Researcher: The target is a DUF952 domain-containing protein from Hyphomicrobiales: MTGDVYKILPRDIWQAFSTEGELRLHGVDARDGFVHLSAADQLQETLQLHFAGHDNLVVAAFAVDGLGEGLRWEASRNGVAFPHYYGVLGMAQVTAHFDISHGPAGHVLPDALTQRIA

The starting nanobody, numbered sequentially along its chain, is: QVQLQESGGGLVAAGGSLRLSCAASGNTYYIGIMGWYRQAPGKERELVASIASNGDTKYADSVKGRFTISRDNAKNTVYLAMASLKPEDTAVYYCAAYETGYDDWDTTDPEDMDYWGQGTQVTVSS

The two are predicted to dock like this:
Amino acid sequence: MTGDVYKILPRDIWQAFSTEGELRLHGVDARDGFVHLSAADQLQETLQLHFAGHDNLVVAAFAVDGLGEGLRWEASRNGVAFPHYYGVLGMAQVTAHFDISHGPAGHVLPDALTQRIA
Amino acid sequence: QVQLQESGGGLVAAGGSLRLSCAASGNTYYIGIMGWYRQAPGKERELVASIASNGDTKYADSVKGRFTISRDNAKNTVYLAMASLKPEDTAVYYCAAYETGYDDWDTTDPEDMDYWGQGTQVTVSS
Repeated sequence: MTGDVYKILPRDIWQAFSTEGELRLHGVDARDGFVHLSAADQLQETLQLHFAGHDNLVVAAFAVDGLGEGLRWEASRNGVAFPHYYGVLGMAQVTAHFDISHGPAGHVLPDALTQRIA
Repeated sequence: QVQLQESGGGLVAAGGSLRLSCAASGNTYYIGIMGWYRQAPGKERELVASIASNGDTKYADSVKGRFTISRDNAKNTVYLAMASLKPEDTAVYYCAAYETGYDDWDTTDPEDMDYWGQGTQVTVSS
């Protein structure tokens, strides 16, 4: 079974990642010691709950098969497993990226991303 | 790095009102919860009110109906409107922020907070 997992990034962090080739841990990832990711069916809720009011976001996709053993699915407090990556994400592992706009009713996903996570 | 700056504390007579502000600056992108905590002399720091980025709020029982928390995400600023103040509200009030993981985590435990302001004194005279 193949699929993608997703990282939500501010545009300036995406640009630094693009330039440097690797994603440095910052914020909650640095606090927790792993990269927080979303499955396809978790992405919209994560945006709505935790990124409300933030614009200029980029969603980067990573293939599950491309992340290997560093990718773990660990249960959160609600019992739902979330993908966590124990390692350094590289730009070479990014399979796609999408600009996310923010409108009055919340984040607006481009059609290409909506089709991907459906 | 997030920095939190409180303002609006002071001396007020019982029954009076104050409005506290807390501005967050720096890498505020991951802040999911901001809140106000208070510490009276000789007591533990306790929750007053918290607000999530989606607007969900929580209040200590002792302040419900008198205090209102609000948040301006565009300014990364949280406010605490305090009305009907009592001498027992006298404390140092601290702004705090929690960076939320993608796992939905609703915490108000002071020991979980990632960042703290320096505090602002509120004194309610009888």

Modeller: The structures and the effect of every swap are inferred from computer predictions, not measured.

Researcher: What do Tyr29Lys and Tyr30Lys in CDR1 do, together with Ser53Gln in CDR2?

Modeller: Predicted binding is much weaker. The tyrosines lie against target Pro10, His26, Gly27, Phe51 and His54, and Ser53 hydrogen-bonds to the backbone of target Leu49. The mutant cannot be placed reliably, perhaps because charged, flexible lysines are poor substitutes for rings.

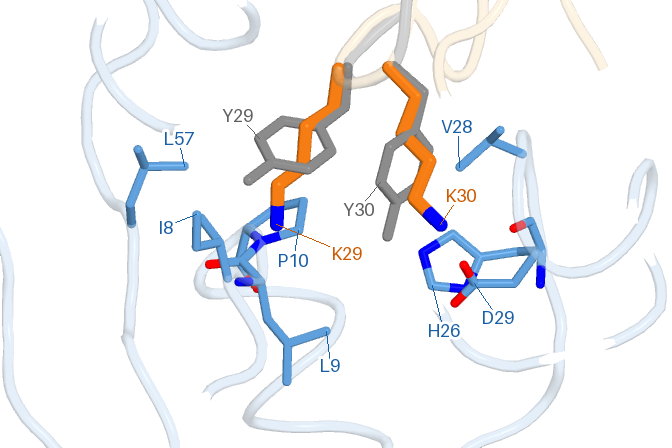
Tyr29Lys and Tyr30Lys are laid onto the earlier pose, with old side chains gray, new ones orange and target residues, including Pro10 and His26, blue. Throughout, dashed lines are the polar contacts of just the one model drawn; the description keeps to bonds found in a majority of the models.

Researcher: What about Trp105Asp in CDR3?

Modeller: Predicted binding is essentially unchanged, so the starting design stays. Tryptophan rests on target Arg77, which aspartate only grazes, and binder Asp104 comes near the like charge of target Asp32. The large ring seems dispensable.

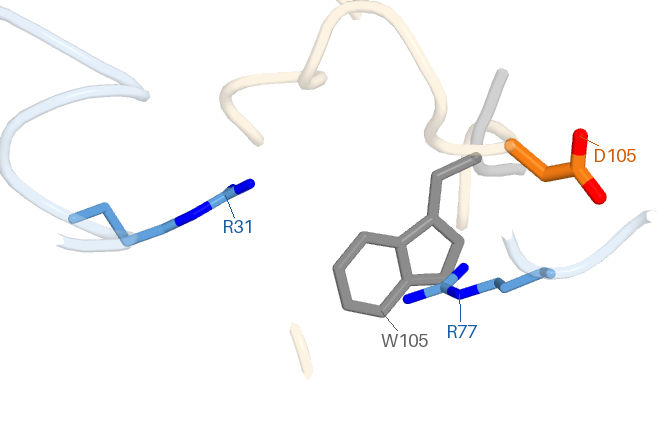
Trp105Asp is shown with target Arg31 and Arg77.

Researcher: And Tyr30Phe, which removes a hydroxyl?

Modeller: The calculation has no real preference, and the swap is not kept. The ring stays on target His26 and Gly27 and trades Phe51 for Pro10 and Ile13, while binder Tyr102 loses a backbone hydrogen bond to target His36. These changes may cancel out.

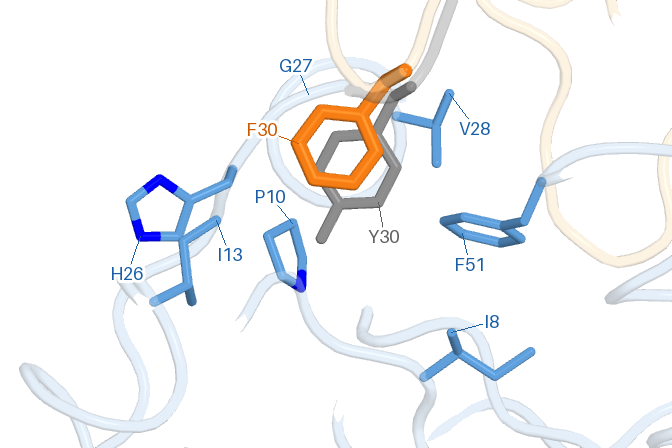
Tyr30Phe appears among target Pro10, Ile13, His26, Gly27 and Phe51.

Researcher: How does Glu99Val in CDR3 fare?

Modeller: It gives a predicted loss. Glutamate sits against target Gly27, and its backbone hydrogen-bonds to target Arg31. With valine there is no dependable pose, so I can only suggest that a short, branched side chain suits this loop poorly.

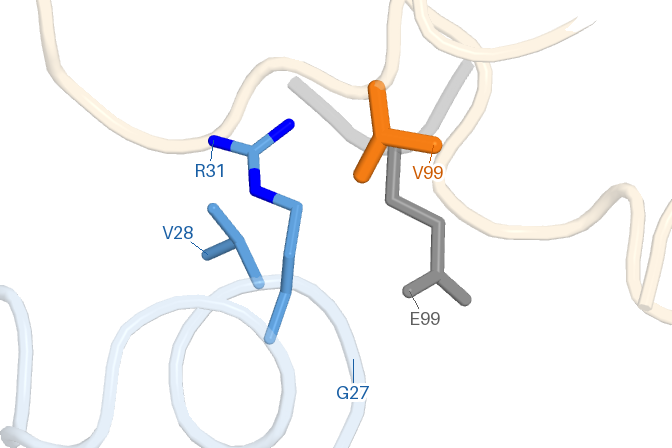
Glu99Val is drawn beside target Gly27, Val28 and Arg31.

Researcher: Suppose Trp105Asp is paired with Thr100Ile, also in CDR3.

Modeller: Predicted binding is stronger, making this the best design so far. Isoleucine leans on target His50 as threonine does, and Asp105 again only grazes target Arg77. Since Trp105Asp alone is neutral, Thr100Ile probably makes the difference, perhaps by offering the histidine ring more nonpolar surface.

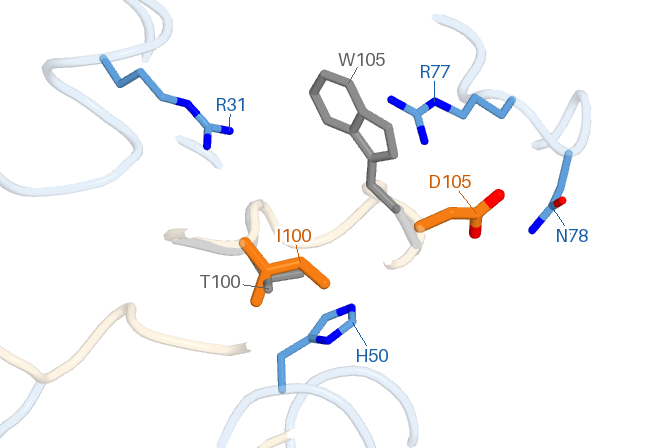
Thr100Ile and Trp105Asp are shown with target His50 and Arg77.

Researcher: What happens on adding Gly101Asn next door?

Modeller: The calculation favors it, and it is carried forward. Glycine makes only glancing contacts, whereas the asparagine's backbone hydrogen-bonds to target His50. Binder Ile100 gains target Phe51 and binder Tyr29 bonds to target Asp12, though backbone bonds to target Arg31 and His36 disappear. Replacing a flexible glycine may steady the loop in a useful shape.

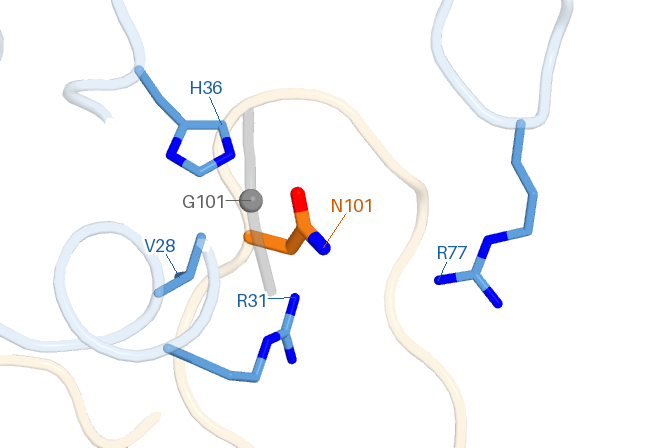
Gly101Asn appears with target Val28, Arg31 and His36.

Researcher: And Ser53Leu in CDR2?

Modeller: That brings a large predicted loss. Serine now fits against target Gly53, while leucine merely skims target Leu49, His50, Ala52 and His54. CDR1 contacts shift too, with Tyr29 leaving target Asp12 for His54. A bulky nonpolar side chain apparently fits badly at binder position 53.

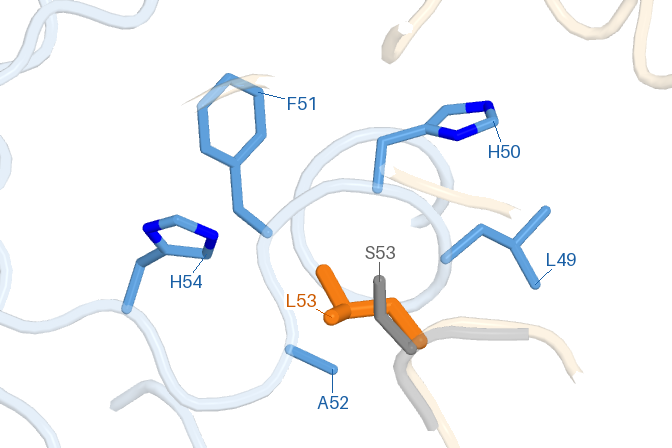
Ser53Leu is shown near target Leu49, His50 and Ala52, with the old binder laid onto the new pose.

Researcher: What of Ile31Leu in CDR1 with Ile100Arg?

Modeller: The pair is strongly disfavored by the calculation. Beforehand, the Ile31 backbone bonds to target His54, and Ile100 nestles against target His50, Phe51 and His54. Afterwards no reliable pose emerges. A long, charged arginine may be unwelcome among those rings, but neither swap is isolated.

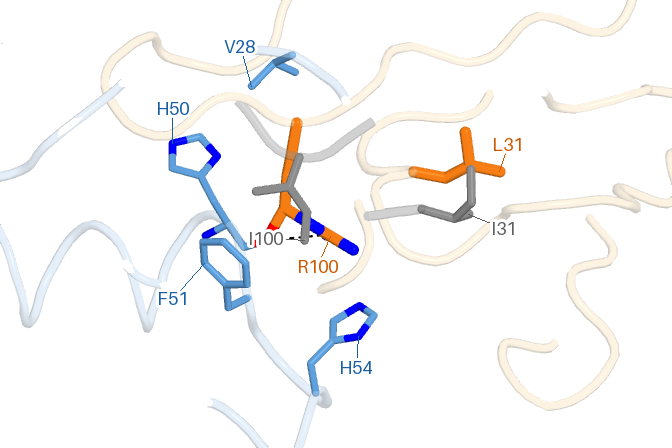
Ile31Leu and Ile100Arg are drawn with target His50, Phe51 and His54.

Researcher: How about Glu99Thr with Ile100His?

Modeller: Predicted binding is far weaker. Glutamate's contact with target Gly27 and isoleucine's with the target's rings give way to an uncertain placement. Threonine branches like the earlier valine, and histidine is more polar than isoleucine, so either could contribute.

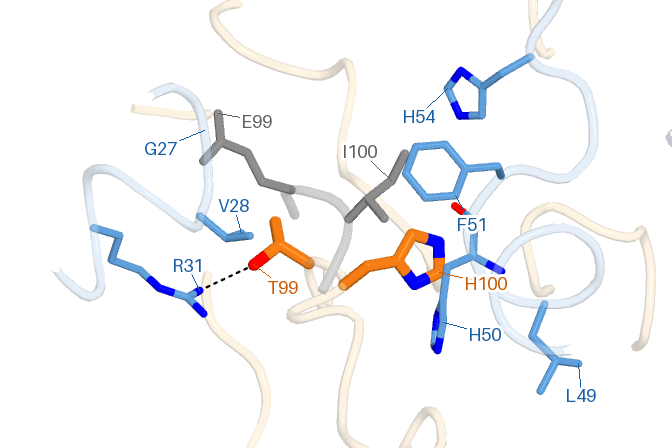
Glu99Thr and Ile100His appear with target Gly27, His50 and Phe51.

Researcher: What comes of Ser53Asp and Asn54Asp in CDR2, plus Ile100Pro?

Modeller: A large predicted loss follows. Ser53 and Asn54 sit against target Gly53 and Ala52, which the aspartates hardly reach. Proline keeps target His50 but gives up Phe51 and His54. Adjacent negative charges, lost packing or proline's constrained backbone could each be responsible.

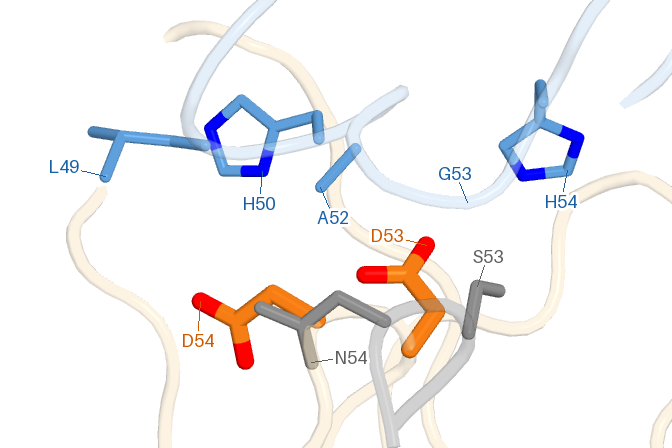
Ser53Asp and Asn54Asp are shown beside target His50, Ala52 and Gly53.

Researcher: And Glu99Tyr by itself?

Modeller: This is a predicted gain, and it becomes the best design so far. Where glutamate lies only on target Gly27, tyrosine covers Gly27, Val28 and Arg31. A flat ring plausibly spans this patch as a short valine cannot. Elsewhere, binder Ser53 bonds to the backbone of target His50, while binder Tyr29 lets go of target Asp12.

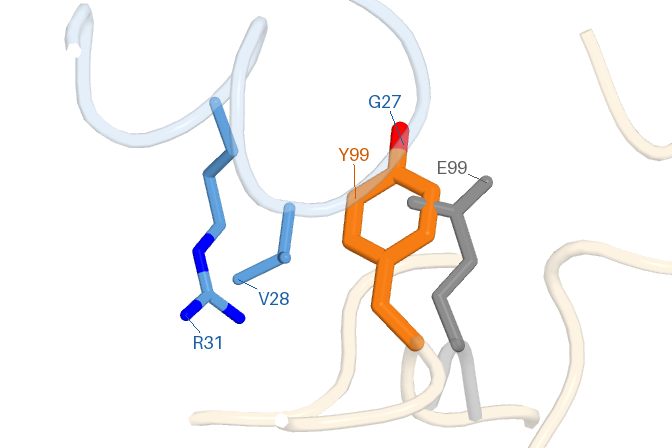
Glu99Tyr is drawn with target Gly27, Val28 and Arg31.

Researcher: What do Tyr29Thr and Asp105Tyr do together?

Modeller: They make predicted binding much weaker. Threonine retains the contact with target Pro10. By this stage, however, Asp105 holds target Arg77 through a salt bridge and hydrogen bonds, all of which tyrosine forfeits. Binder Asp104 also loses target Ser76 and Val80. A once neutral aspartate may now matter, although removing the ring at binder position 29 could also cost something.

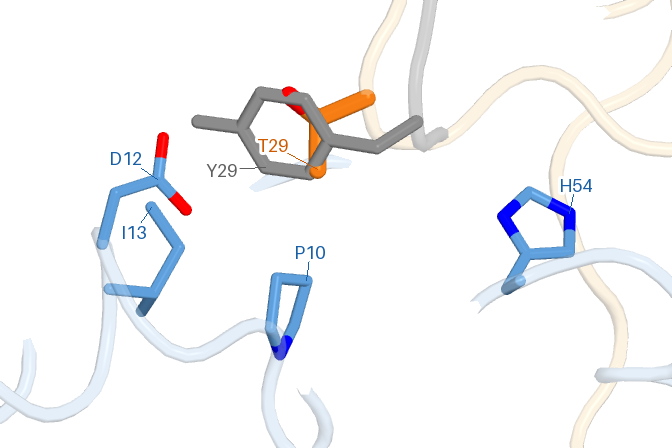
Tyr29Thr appears near target Pro10, Asp12, Ile13 and His54.

Researcher: What about Tyr29Phe with Tyr30Trp?

Modeller: The mutant is favored by the calculation, and both swaps stay. Phenylalanine extends from target Pro10 to Phe51, His54 and Leu57. Tryptophan keeps target His26 and Gly27 and adds Pro10 and Ile13. A less polar ring and a broader one seem to cover this largely nonpolar surface better, though their shares cannot be separated.

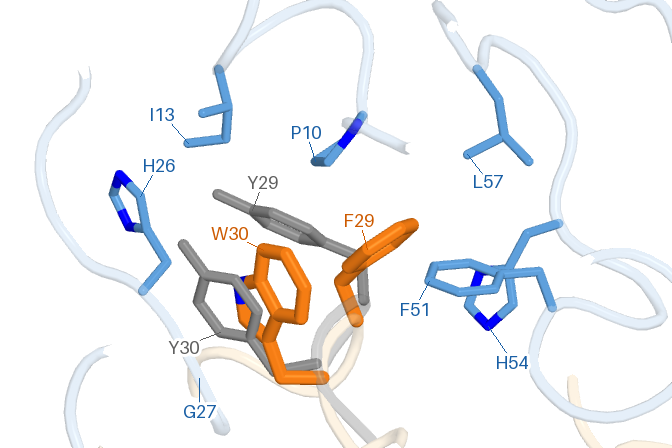
Tyr29Phe and Tyr30Trp are shown among target Pro10, Ile13, His26, Phe51 and Leu57.

Researcher: And Ser53Asn combined with Tyr99Phe and Glu111Ser in CDR3?

Modeller: Predicted binding strengthens, so all three join the best design so far. Asparagine hydrogen-bonds to the backbone of target His50, which serine now only brushes. Phenylalanine keeps tyrosine's contacts, suggesting the hydroxyl is unnecessary, and binder position 111 has no lasting contact before or after. The new bond is a plausible cause, but no swap can be singled out.

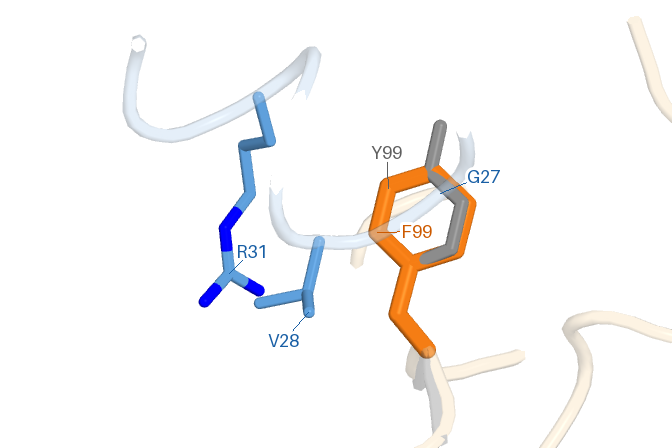
Tyr99Phe is drawn beside target Gly27, Val28 and Arg31.

Researcher: How does Trp30Tyr fare alongside Asp104Ser in CDR3?

Modeller: The predicted loss is large. Tyrosine lacks tryptophan's reach to target Pro10 and Ile13. Asp104 hydrogen-bonds to target Ser76 and Asn78 and lies against Val80 and Phe82, whereas serine offers just a backbone bond to target His50. Two separate patches loosen, and either may explain it.

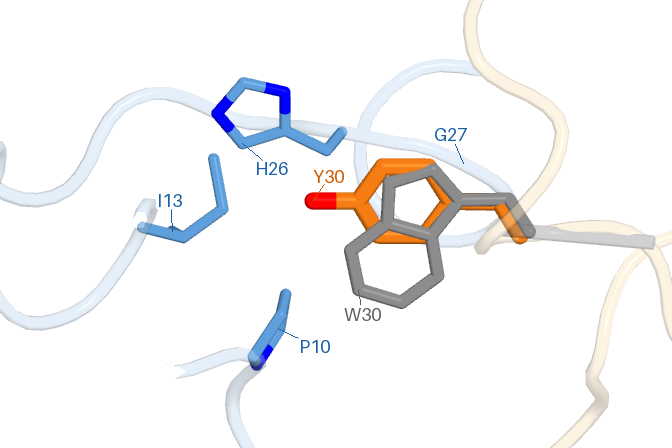
Trp30Tyr appears with target Pro10, Ile13, His26 and Gly27.

Researcher: What if Phe99Glu and Ile100Thr restore two starting residues?

Modeller: The calculation heavily disfavors that. Close packing against target Gly27, Val28, Arg31, His50 and Phe51 dwindles to a few light touches, and binder Asp103 loses its backbone bond to target His50. This agrees with the earlier signs that these positions suit a ring and a nonpolar branch.

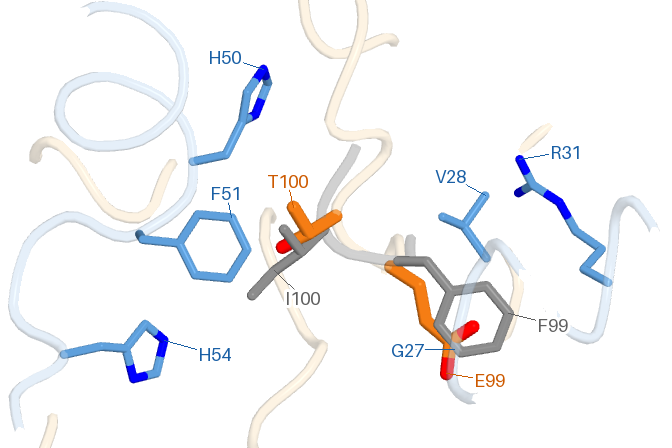
Phe99Glu and Ile100Thr are shown with target Gly27, Val28, His50 and Phe51.

Researcher: And Tyr102Asn in CDR3?

Modeller: Predicted binding weakens sharply. Tyrosine lodges among target Lys7, Ile8, Val28, His36 and Phe51, hydrogen-bonding to Lys7 and the Ile8 backbone. Asparagine keeps target His36 and a backbone bond to Thr46, and finds the Leu37 backbone, but is probably too small to fill the site. The salt bridge from binder Asp105 to target Arg77 also goes.

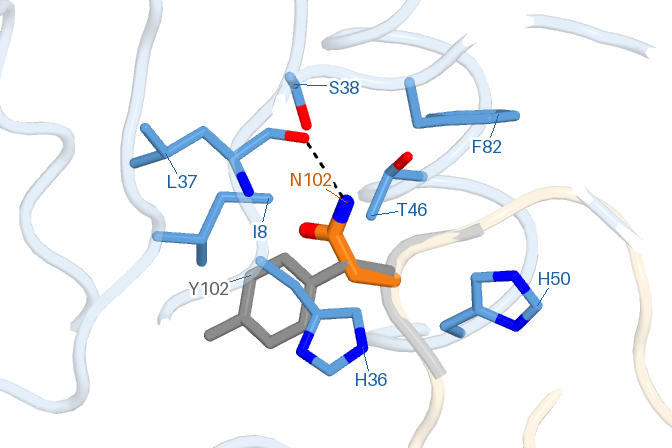
Tyr102Asn is drawn among target Ile8, His36, Leu37 and Thr46.

Researcher: What about Asn101Leu with Tyr102Trp?

Modeller: They produce a large predicted loss. Leucine makes a backbone bond to target His50, which Asn101 by now scarcely contacts. Tryptophan preserves tyrosine's packing but lacks its hydrogen bonds to target Lys7 and Ile8, and binder Asp103 and Asp104 change partners. Tyrosine's hydroxyl may therefore matter, though leucine could share the blame.

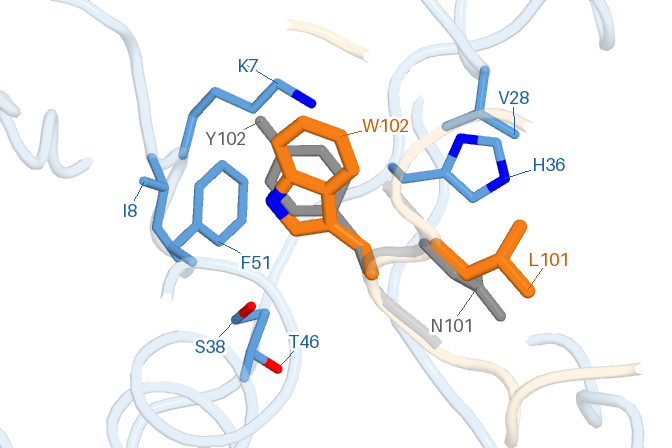
Asn101Leu and Tyr102Trp appear with target Lys7, Ile8, His36 and Phe51.

Researcher: Which design comes out best overall?

Modeller: The one carrying Tyr29Phe, Tyr30Trp, Ser53Asn, Glu99Phe, Thr100Ile, Gly101Asn, Trp105Asp and Glu111Ser. Its interface is modelled with confidence, and its predicted binding is far stronger than at the start.

Its sequence is: QVQLQESGGGLVAAGGSLRLSCAASGNTFWIGIMGWYRQAPGKERELVASIANNGDTKYADSVKGRFTISRDNAKNTVYLAMASLKPEDTAVYYCAAYFINYDDDDTTDPSDMDYWGQGTQVTVSS

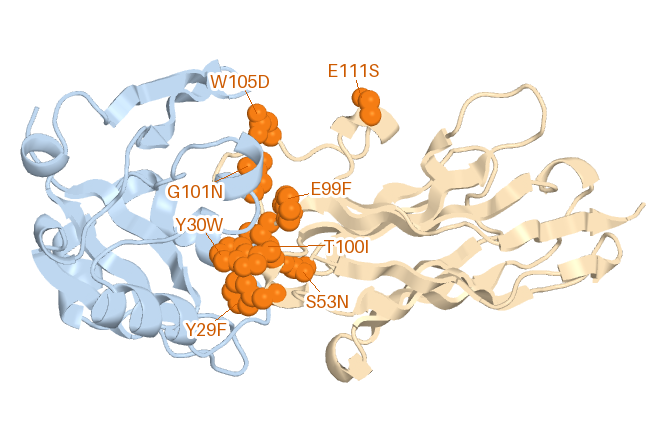
The whole complex shows the target in pale blue and the binder in pale orange, with side chains that differ from the start as orange spheres.

Researcher: So what does this target want from a binder?

Modeller: The predictions favor an aromatic, nonpolar center. Binder Tyr102 supplies both a ring and hydrogen bonds near target Lys7 and Ile8. Binder Phe29 and Trp30 cover the surface around target Pro10, a ring at binder position 99 spans target Gly27, Val28 and Arg31, and binder Ile100 meets target His50 and Phe51.

Around that center, they favor compact polar side chains: asparagine at binder positions 53 and 101, and aspartates at 103 to 106 for hydrogen bonding. Binder Asp105 and Asp112 form salt bridges with target Arg77, as binder Asp114 does with target Arg31.

They disfavor leucine at binder position 53, valine at 99 and asparagine at 102. On the less certain evidence of combined swaps, they also argue against lysines at 29 and 30, polar residues or proline at 100, tryptophan at 102, and giving up the aspartates at 104 and 105.